# Side-chain substitutions in a minibinder for a phage tail assembly chaperone

The starting design is a 90-residue helical minibinder that lays its first helix across the target, a phage tail assembly chaperone (possibly a single domain of it).

Target sequence: MATKFTLQPKPTFKANVTIPRAGDEDGVLTFTFNHKPLKELADLEKLEGKTATDFLLEIIAGWALPDKFNADNLAELIENYPAAMKAITETYYRELLGQREKN

Starting binder: MSEQERRRARAKEAFERNEVQFVKLKQLYQAATDPGTKREIAAAIERVVRSYARNLREVREGNLVGPEKVGRYRAQYEEARDFLEEIRRE

Here is the predicted structure of the unmutated complex.
């Protein structure tokens, strides 16, 4: 059943993130993202002392890997697949701004 | 932690922060229709490109990381710089 349009969005949404991998084909990892208002996202990005990984921890509620989603494993993903940072962030904003399949 | 290790950690964080900012600003630029808004976003992108250049210089001059990582950082800088040049031509 299609979700009725409401002023308050669902708290999360799922999206597939395509992550380029060195020496291998692109990997696809499904993330569950927290739907955050743009003002809240802008405030998170301004906070002194917060890392880029801290930002990702705020916008991600989970992932489809068998490994637990937590700060250590997210940091490991980024360390092992450096392209993941950009891929995750791009997918999040593309979905949030509604730029999918609309040129 | 040594001074070299501290400099390396700050550089890593700076590049990660710049990457998140650039991705956000690029998406906002592509979604914007108002010319004034586009100019404001382009100015913000320019500041990110300058930050990339500064941090790339710090990493290179300080020998903070190996050539593979310098290459990755340079690619991030070049991507942002190239996009800025593209939108300046419109």
């Amino acid at each position: 059943m299609a979700t009725k349009f409401t002023l308050q969005p669902k708290p999360t949404f799922k999206a597939n993130v395509t992550i380029p991998r060195a020496g291998d084909e692109d990997g696809v990892l499904t993330f569950t993202f927290n739907h955050k208002p743009l003002k809240e996202l802008a405030d998170l990005e301004k906070l002194e002392g917060k890392t880029a990984t801290d930002f990702l921890l705020e916008i991600i509620a989970g992932w489809a890997l068998p490994d637990k989603f937590n700060a250590d494993n997210l940091a490991e993903l980024i360390e092992n697949y450096p392209a993941a940072m950009k891929a995750i962030t791009e997918t999040y904003y593309r979905e949030l701004l509604g730029q999918r399949e609309k040129n | 932690m040594s001074e070299q290790e501290r400099r390396r950690a700050r550089a890593k964080e700076a590049f990660e922060r710049n990457e998140v900012q650039f991705v956000k600003l690029k998406q906002l630029y592509q979604a914007a229709t108002d010319p004034g808004t586009k100019r404001e976003i382009a100015a913000a992108i320019e500041r990110v490109v300058r930050s990339y250049a500064r941090n790339l210089r710090e990493v290179r001059e300080g020998n903070l990381v190996g050539p593979e990582k310098v290459g990755r950082y340079r690619a991030q800088y070049e991507e942002a710089r190239d996009f800025l040049e593209e939108i300046r031509r419109e």

Early in helix 1, binder E13 leans on target T51 and hydrogen-bonds to the backbone of A52, while binder R17 bonds to the backbone of target K50. Midway along, binder V20 sits against target F55, M85 and T89, and binder K24 forms a salt bridge with target E45. Farther on, binder Q27 and L28 reach target Y93 and L97, respectively. From helix 3, binder E79 pairs with target K86.

All structures here, and all judgments of whether binding rises, falls or holds, are computed rather than measured. Each design is made from the running best and compared with it.

## Q to V at position 27, G to A at position 71

Against the starting design, the variant with Q to V at position 27 and G to A at position 71 wins on predicted affinity by a wide margin. In the binder, V27 gives up glutamine's hydrogen bonds and rests against target Y93 and R94, whose ring and long stem suit a nonpolar neighbor. Binder K12 gains a salt bridge to target E79, and binder Q30 a hydrogen bond to target R94. Position 71 stays off the interface, though alanine may steady helix 3. The credit cannot be divided, and both substitutions are carried forward.

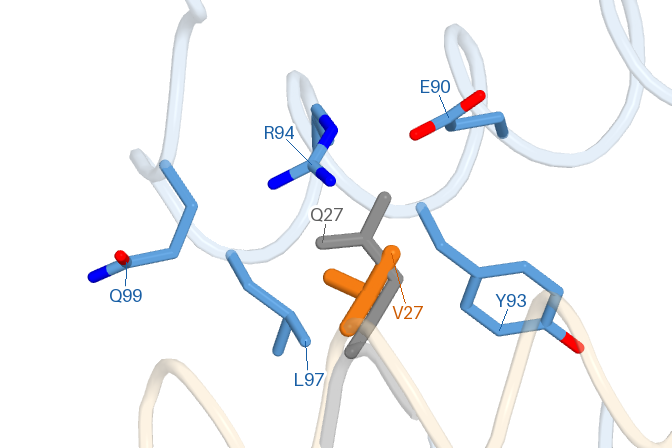
Q to V at binder position 27, with the old side chain gray, the new one orange, and target E90, Y93, R94, L97 and Q99 blue. Here and below, any dashes link polar atoms that lie close in one sampled model; the text follows the consensus of the predictions, so the two can differ.

## R to I at position 72

Introduced into the binder, R to I at position 72 leaves predicted affinity about where it was. Both side chains lie against target P82, so this helix 3 contact seems not to need a positive charge. The running best keeps R72.

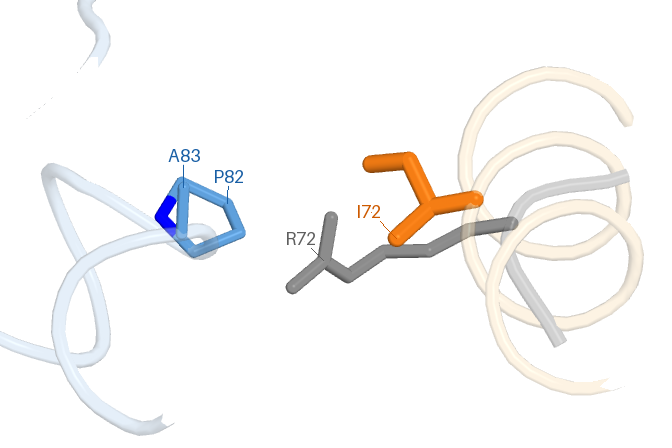
R to I at binder position 72, with target P82 and A83.

## E to R at position 13, E to S at position 79

After E to R at position 13 and E to S at position 79, the binder is expected to show a large loss in affinity. Binder R13 only grazes target K50, giving up the T51 contact and the A52 backbone bond. Arginine cannot accept a hydrogen bond as glutamate does. Binder S79 loses the salt bridge to target K86, and binder E16 and V20 leave target M85. Either substitution could be responsible, and neither is kept.

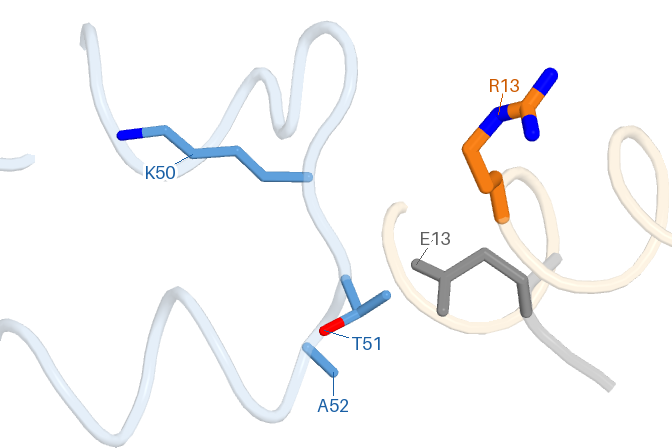
E to R at binder position 13, with target K50, T51 and A52.

## E to D at position 13, E to G at position 16, V to A at position 20

With E to D at position 13, E to G at position 16 and V to A at position 20, computed affinity is far lower than that of the running best. The binder cannot be placed reliably, so its new contacts are unknown. All three substitutions shorten side chains that touched the target, at T51, M85 and F55, and glycine may also loosen the helix. The set is dropped.

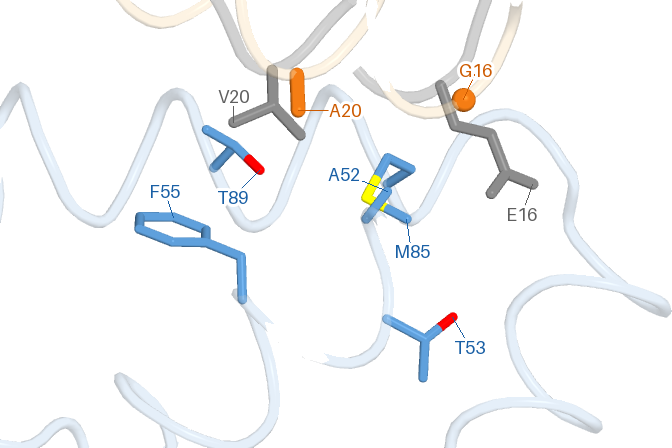
V to A at binder position 20 and E to G at position 16, with target A52, T53, F55, M85 and T89.

## K to N at position 26

For K to N at position 26, the predicted binding verdict is neutral. Neither residue keeps a lasting hold on the target. Binder Q30 loses its hydrogen bond to target R94, apparently at little cost. K26 stays.

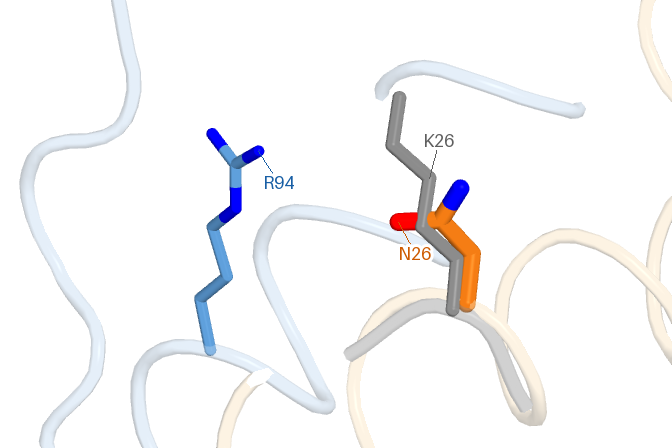
K to N at binder position 26, with target R94.

## E to K at position 16

Taken alone, E to K at position 16 is predicted to give binding about as tight as that of the running best. Both side chains rest on target M85. Since the charge reverses with little effect, the contact probably relies on the carbon stem they share. E16 stays.

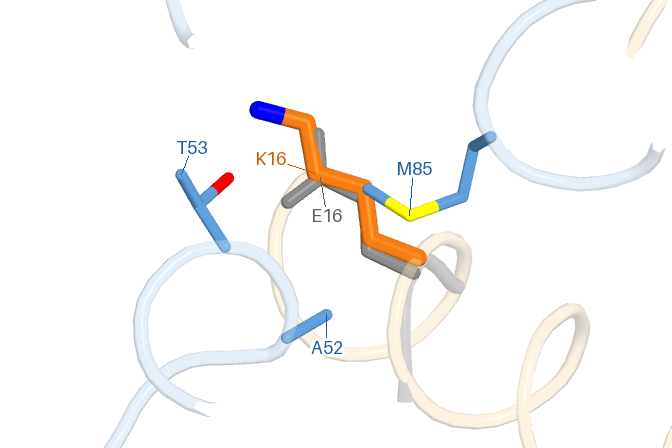
E to K at binder position 16, with target A52, T53 and M85.

## R to Q at position 17, V to T at position 23, R to F at position 72

Against the running best, the variant with R to Q at position 17, V to T at position 23 and R to F at position 72 wins on predicted affinity. Binder Q17 keeps the bond to the target K50 backbone and adds contact with A52. Binder T23 stays against target T89 and E90 but leaves K86, and binder F72 sets a ring against target P82. Removing two arginines may ease repulsion from the target's lysines, but no single substitution can be credited. All three are carried forward.

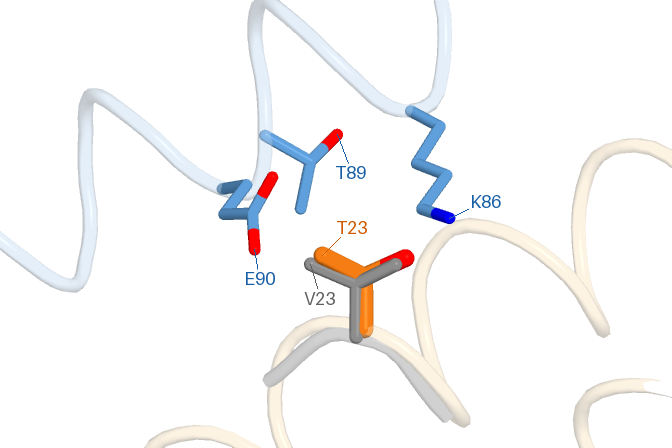
V to T at binder position 23, with target K86, T89 and E90.

## E to M at position 13, E to V at position 16

Introduced together, E to M at position 13 and E to V at position 16 severely compromise predicted affinity. Binder M13 shifts to target G49 and loses the A52 backbone bond, while binder V16 moves from target M85 to A52. Binder Q17 also lets go of target K50 and A52. This suggests that nonpolar contact makes a poor replacement for the backbone bonds here. Neither substitution is kept.

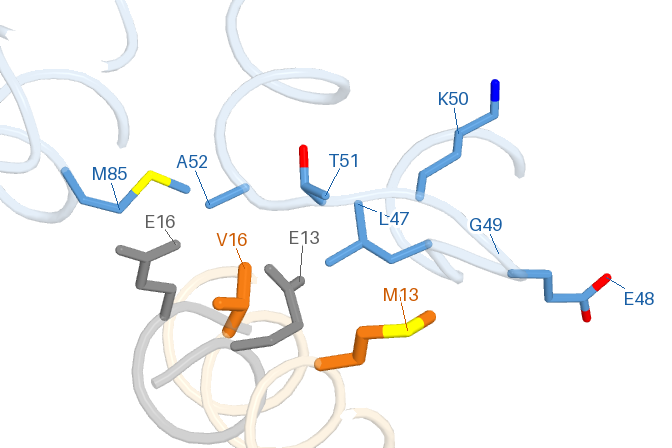
E to V at binder position 16 and E to M at position 13, with target residues L47 through A52 and M85.

## E to P at position 79

After E to P at position 79, the binder shows a predicted loss in affinity. The salt bridge to target K86 disappears, with nothing in its place. Proline also lacks a backbone NH and may distort helix 3, so the cost could reflect shape as well as charge. Binder E79 stays.

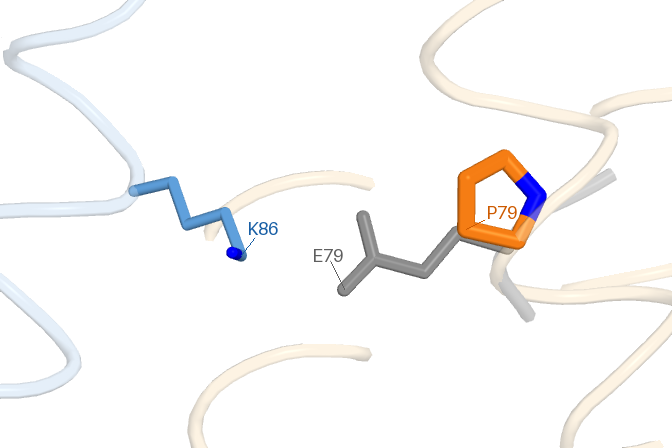
E to P at binder position 79, with target K86.

## K to D at position 24

With K to D at position 24, modelled affinity is far lower than that of the running best. The lysine lay against target Y93 and paired with E45, whereas aspartate is shorter and would repel E45. The binder settles into a different orientation, with D24 against target L38 and K39. The running best keeps K24.

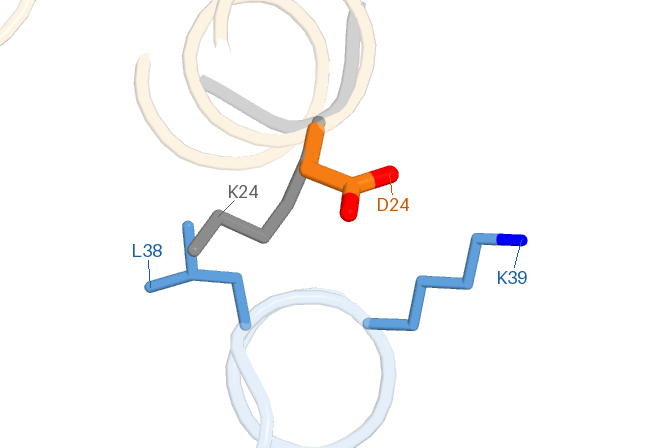
K to D at binder position 24, with target L38 and K39 and the earlier binder laid onto this variant's pose.

## E to R at position 19, V to E at position 20, Q to E at position 30

For E to R at position 19, V to E at position 20 and Q to E at position 30, the predicted verdict is strongly unfavorable. No dependable arrangement of the complex emerges. In the earlier pose, binder E20 would press a charge against nonpolar target F55 and M85, and binder R19 would face positive target K86. Either is a plausible cause, while binder Q30 had only been brushing target R94 and Q99. All three are dropped.

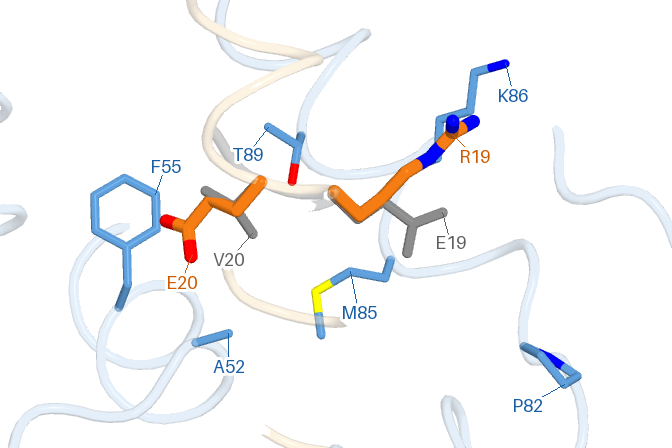
V to E at binder position 20 and E to R at position 19, laid onto the earlier design's pose, with target A52, F55, P82, M85, K86 and T89.

## E to D at position 13, K to R at position 26, A to L at position 31

Taken together, E to D at position 13, K to R at position 26 and A to L at position 31 are predicted to make binding far weaker. Binder D13 still touches target T51 but loses the A52 backbone bond, perhaps because it is one carbon shorter. Binder R26 pairs with target E90 but comes close to the like charge of K86. Binder L31 adds contact with target L97. The set is dropped. Every design that replaces E13 has fared much worse, though always with other substitutions present.

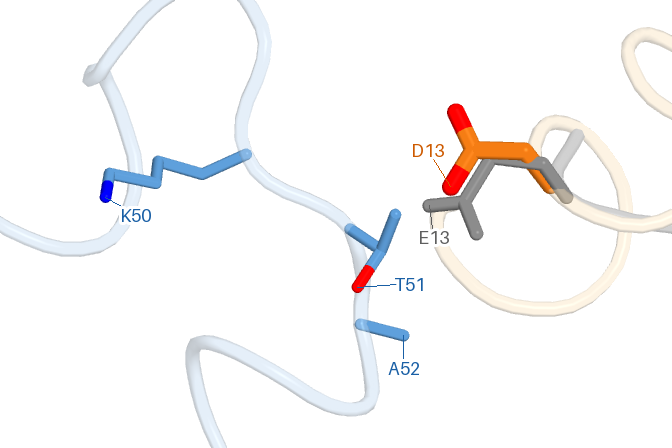
E to D at binder position 13, with target K50, T51 and A52.

## K to R at position 24

Against the running best, the variant with K to R at position 24 loses heavily on predicted affinity. Although the charge is preserved, the binding mode becomes uncertain. Arginine's broad tip may not fit where lysine lies against target E45 and Y93. Read alongside the aspartate result, this suggests that the site needs both lysine's charge and its slender shape. K24 stays.

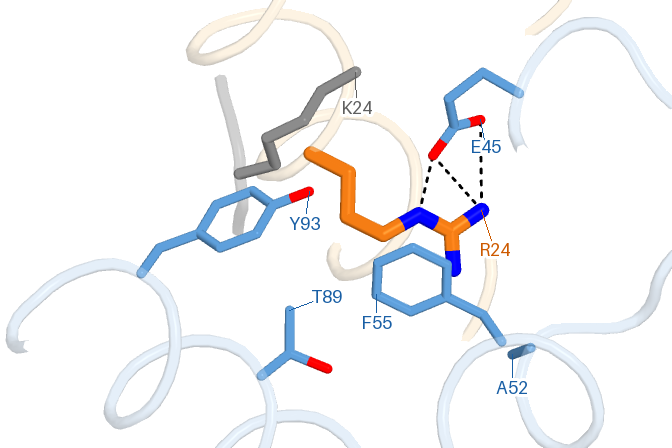
K to R at binder position 24, with target E45, A52, F55, T89 and Y93.

## E to Y at position 19

Introduced into the binder, E to Y at position 19 sharply reduces predicted affinity. The glutamate lay against target M85 and K86, but the tyrosine variant has no trustworthy placement from which to read contacts. A large, rigid ring may crowd this spot. The substitution is dropped.

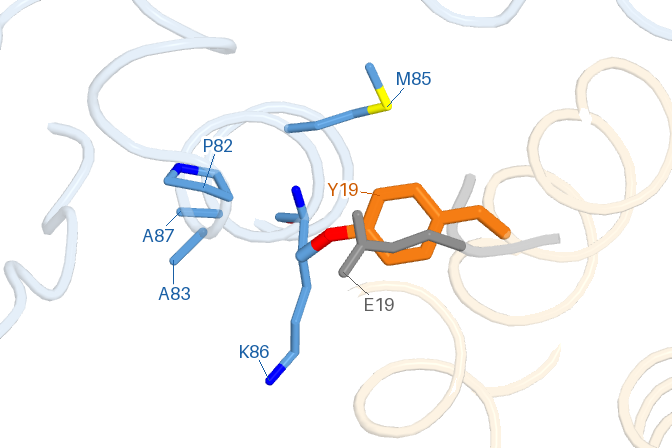
E to Y at binder position 19, with target P82, A83, M85, K86 and A87.

## K to M at position 26

After K to M at position 26, the binder shows a predicted gain in affinity. Methionine only skims target K86, E90 and R94, and binder Q30 regains its hydrogen bond to R94. These light contacts explain little. Losing a positive charge cannot be the whole reason, since asparagine made no difference, so methionine's nonpolar length or its preference for helices may contribute. M26 is carried forward.

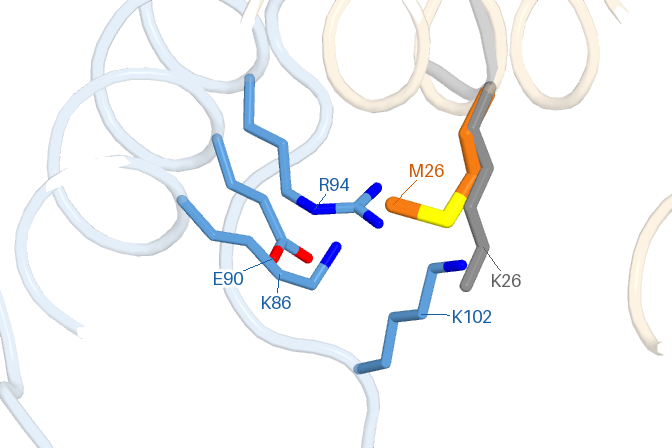
K to M at binder position 26, with target K86, E90, R94 and K102.

## E to W at position 16, E to D at position 19

With E to W at position 16 and E to D at position 19, computed affinity is about the same as that of the running best. Binder W16 spreads from target M85 onto I78 and E79, while binder D19 keeps the contact with target K86. The wider footprint brings no net benefit, although the two substitutions could be offsetting each other. Neither is kept.

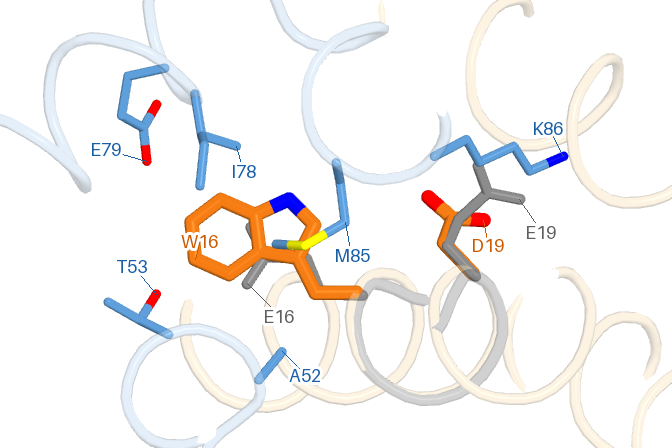
E to W at binder position 16 and E to D at position 19, with target A52, T53, I78, E79, M85 and K86.

## Q to V at position 17

For Q to V at position 17, the predicted verdict is unfavorable. Valine touches target L47, giving up the A52 contact and the K50 backbone bond, and binder K12 loses its salt bridge to target E79. Arginine and glutamine both bond to that backbone, so the position appears to favor a long hydrogen-bond donor. Q17 stays.

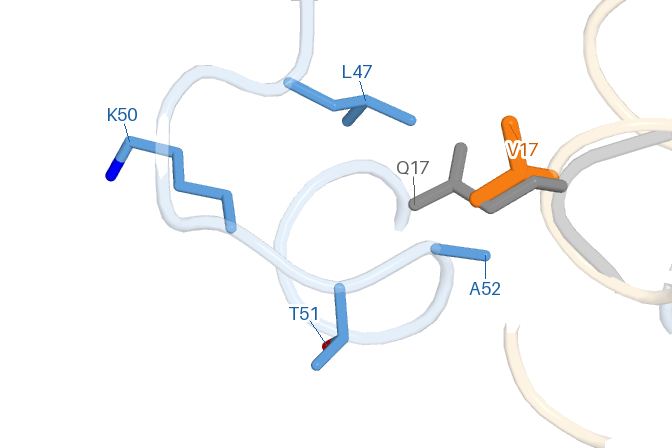
Q to V at binder position 17, with target L47, K50, T51 and A52.

## E to L at position 19

Taken alone, E to L at position 19 is predicted to make binding tighter. Glutamate touches only target K86 in the running best, whereas leucine lies against both M85 and K86. It plausibly offers their carbon chains a nonpolar partner without tyrosine's bulk. Meanwhile, binder K69 replaces K12 in the salt bridge to target E79. L19 is carried forward.

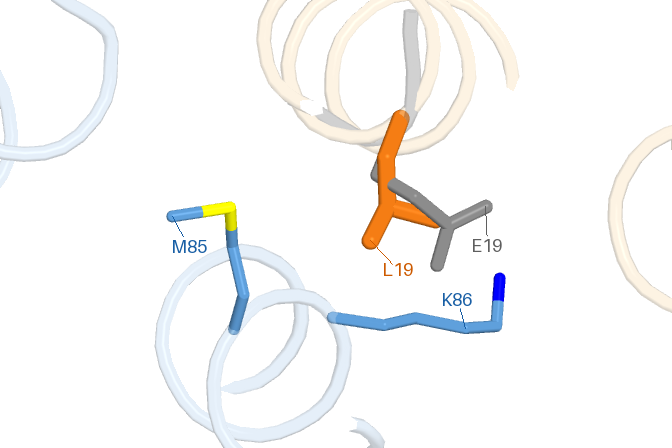
E to L at binder position 19, with target M85 and K86.

## F to E at position 72

Against the running best, the variant with F to E at position 72 ties on predicted affinity. Glutamate keeps the contact with target P82 but leaves A83, and binder K69 loses its salt bridge to target E79. As with isoleucine earlier, the position seems tolerant of very different chemistry. F72 stays.

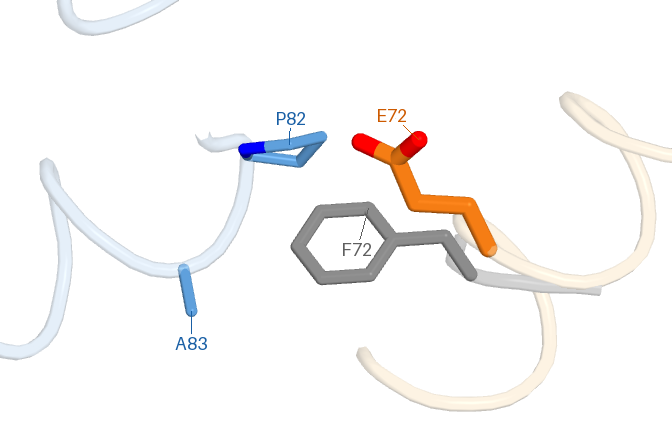
F to E at binder position 72, with target P82 and A83.

## The resulting design and what the target favors

The best design overall carries Q17, L19, T23, M26, V27, A71 and F72. Its interface is modelled with confidence, and its predicted affinity is far above that of the starting design.

Final binder: MSEQERRRARAKEAFEQNLVQFTKLMVLYQAATDPGTKREIAAAIERVVRSYARNLREVREGNLVGPEKVAFYRAQYEEARDFLEEIRRE

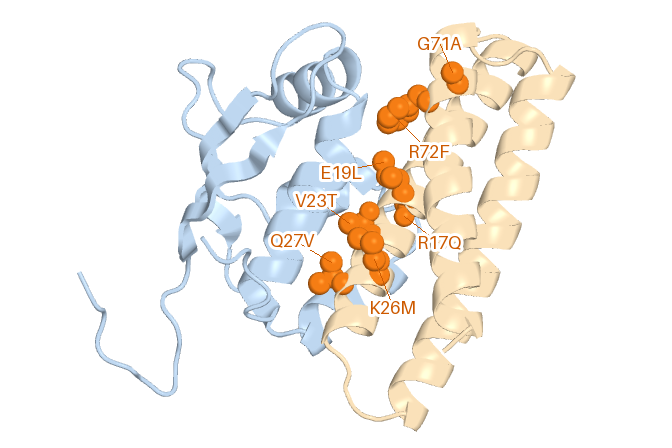
The whole final complex, with the target pale blue, the binder pale orange and the side chains that differ from the start as orange spheres.

The predictions favor a binder whose first helix grips the target backbone around K50 to A52 with long polar side chains: glutamate at position 13 and a donor such as glutamine at 17. They also favor lysine specifically at binder position 24, against target E45 and Y93, and glutamate at binder position 79, opposite target K86.

Along the rest of helix 1, they favor modestly sized, uncharged side chains. These are leucine at 19 against target M85 and K86, valine at 20 against F55 and M85, threonine at 23 against T89 and E90, methionine at 26 beside E90, and valine at 27 against Y93 and R94. The evidence for binder positions 13, 20, 23 and 27 comes only from combined substitutions. Binder positions 16 and 72 accept a range of long side chains, with no clear charge preference.

The predictions argue against tyrosine at binder position 19, valine at 17, proline at 79 and, less directly, shrinking or charging position 20. Even a swap that preserves charge can be costly, as arginine at 24 shows, so length and shape need as much attention as charge.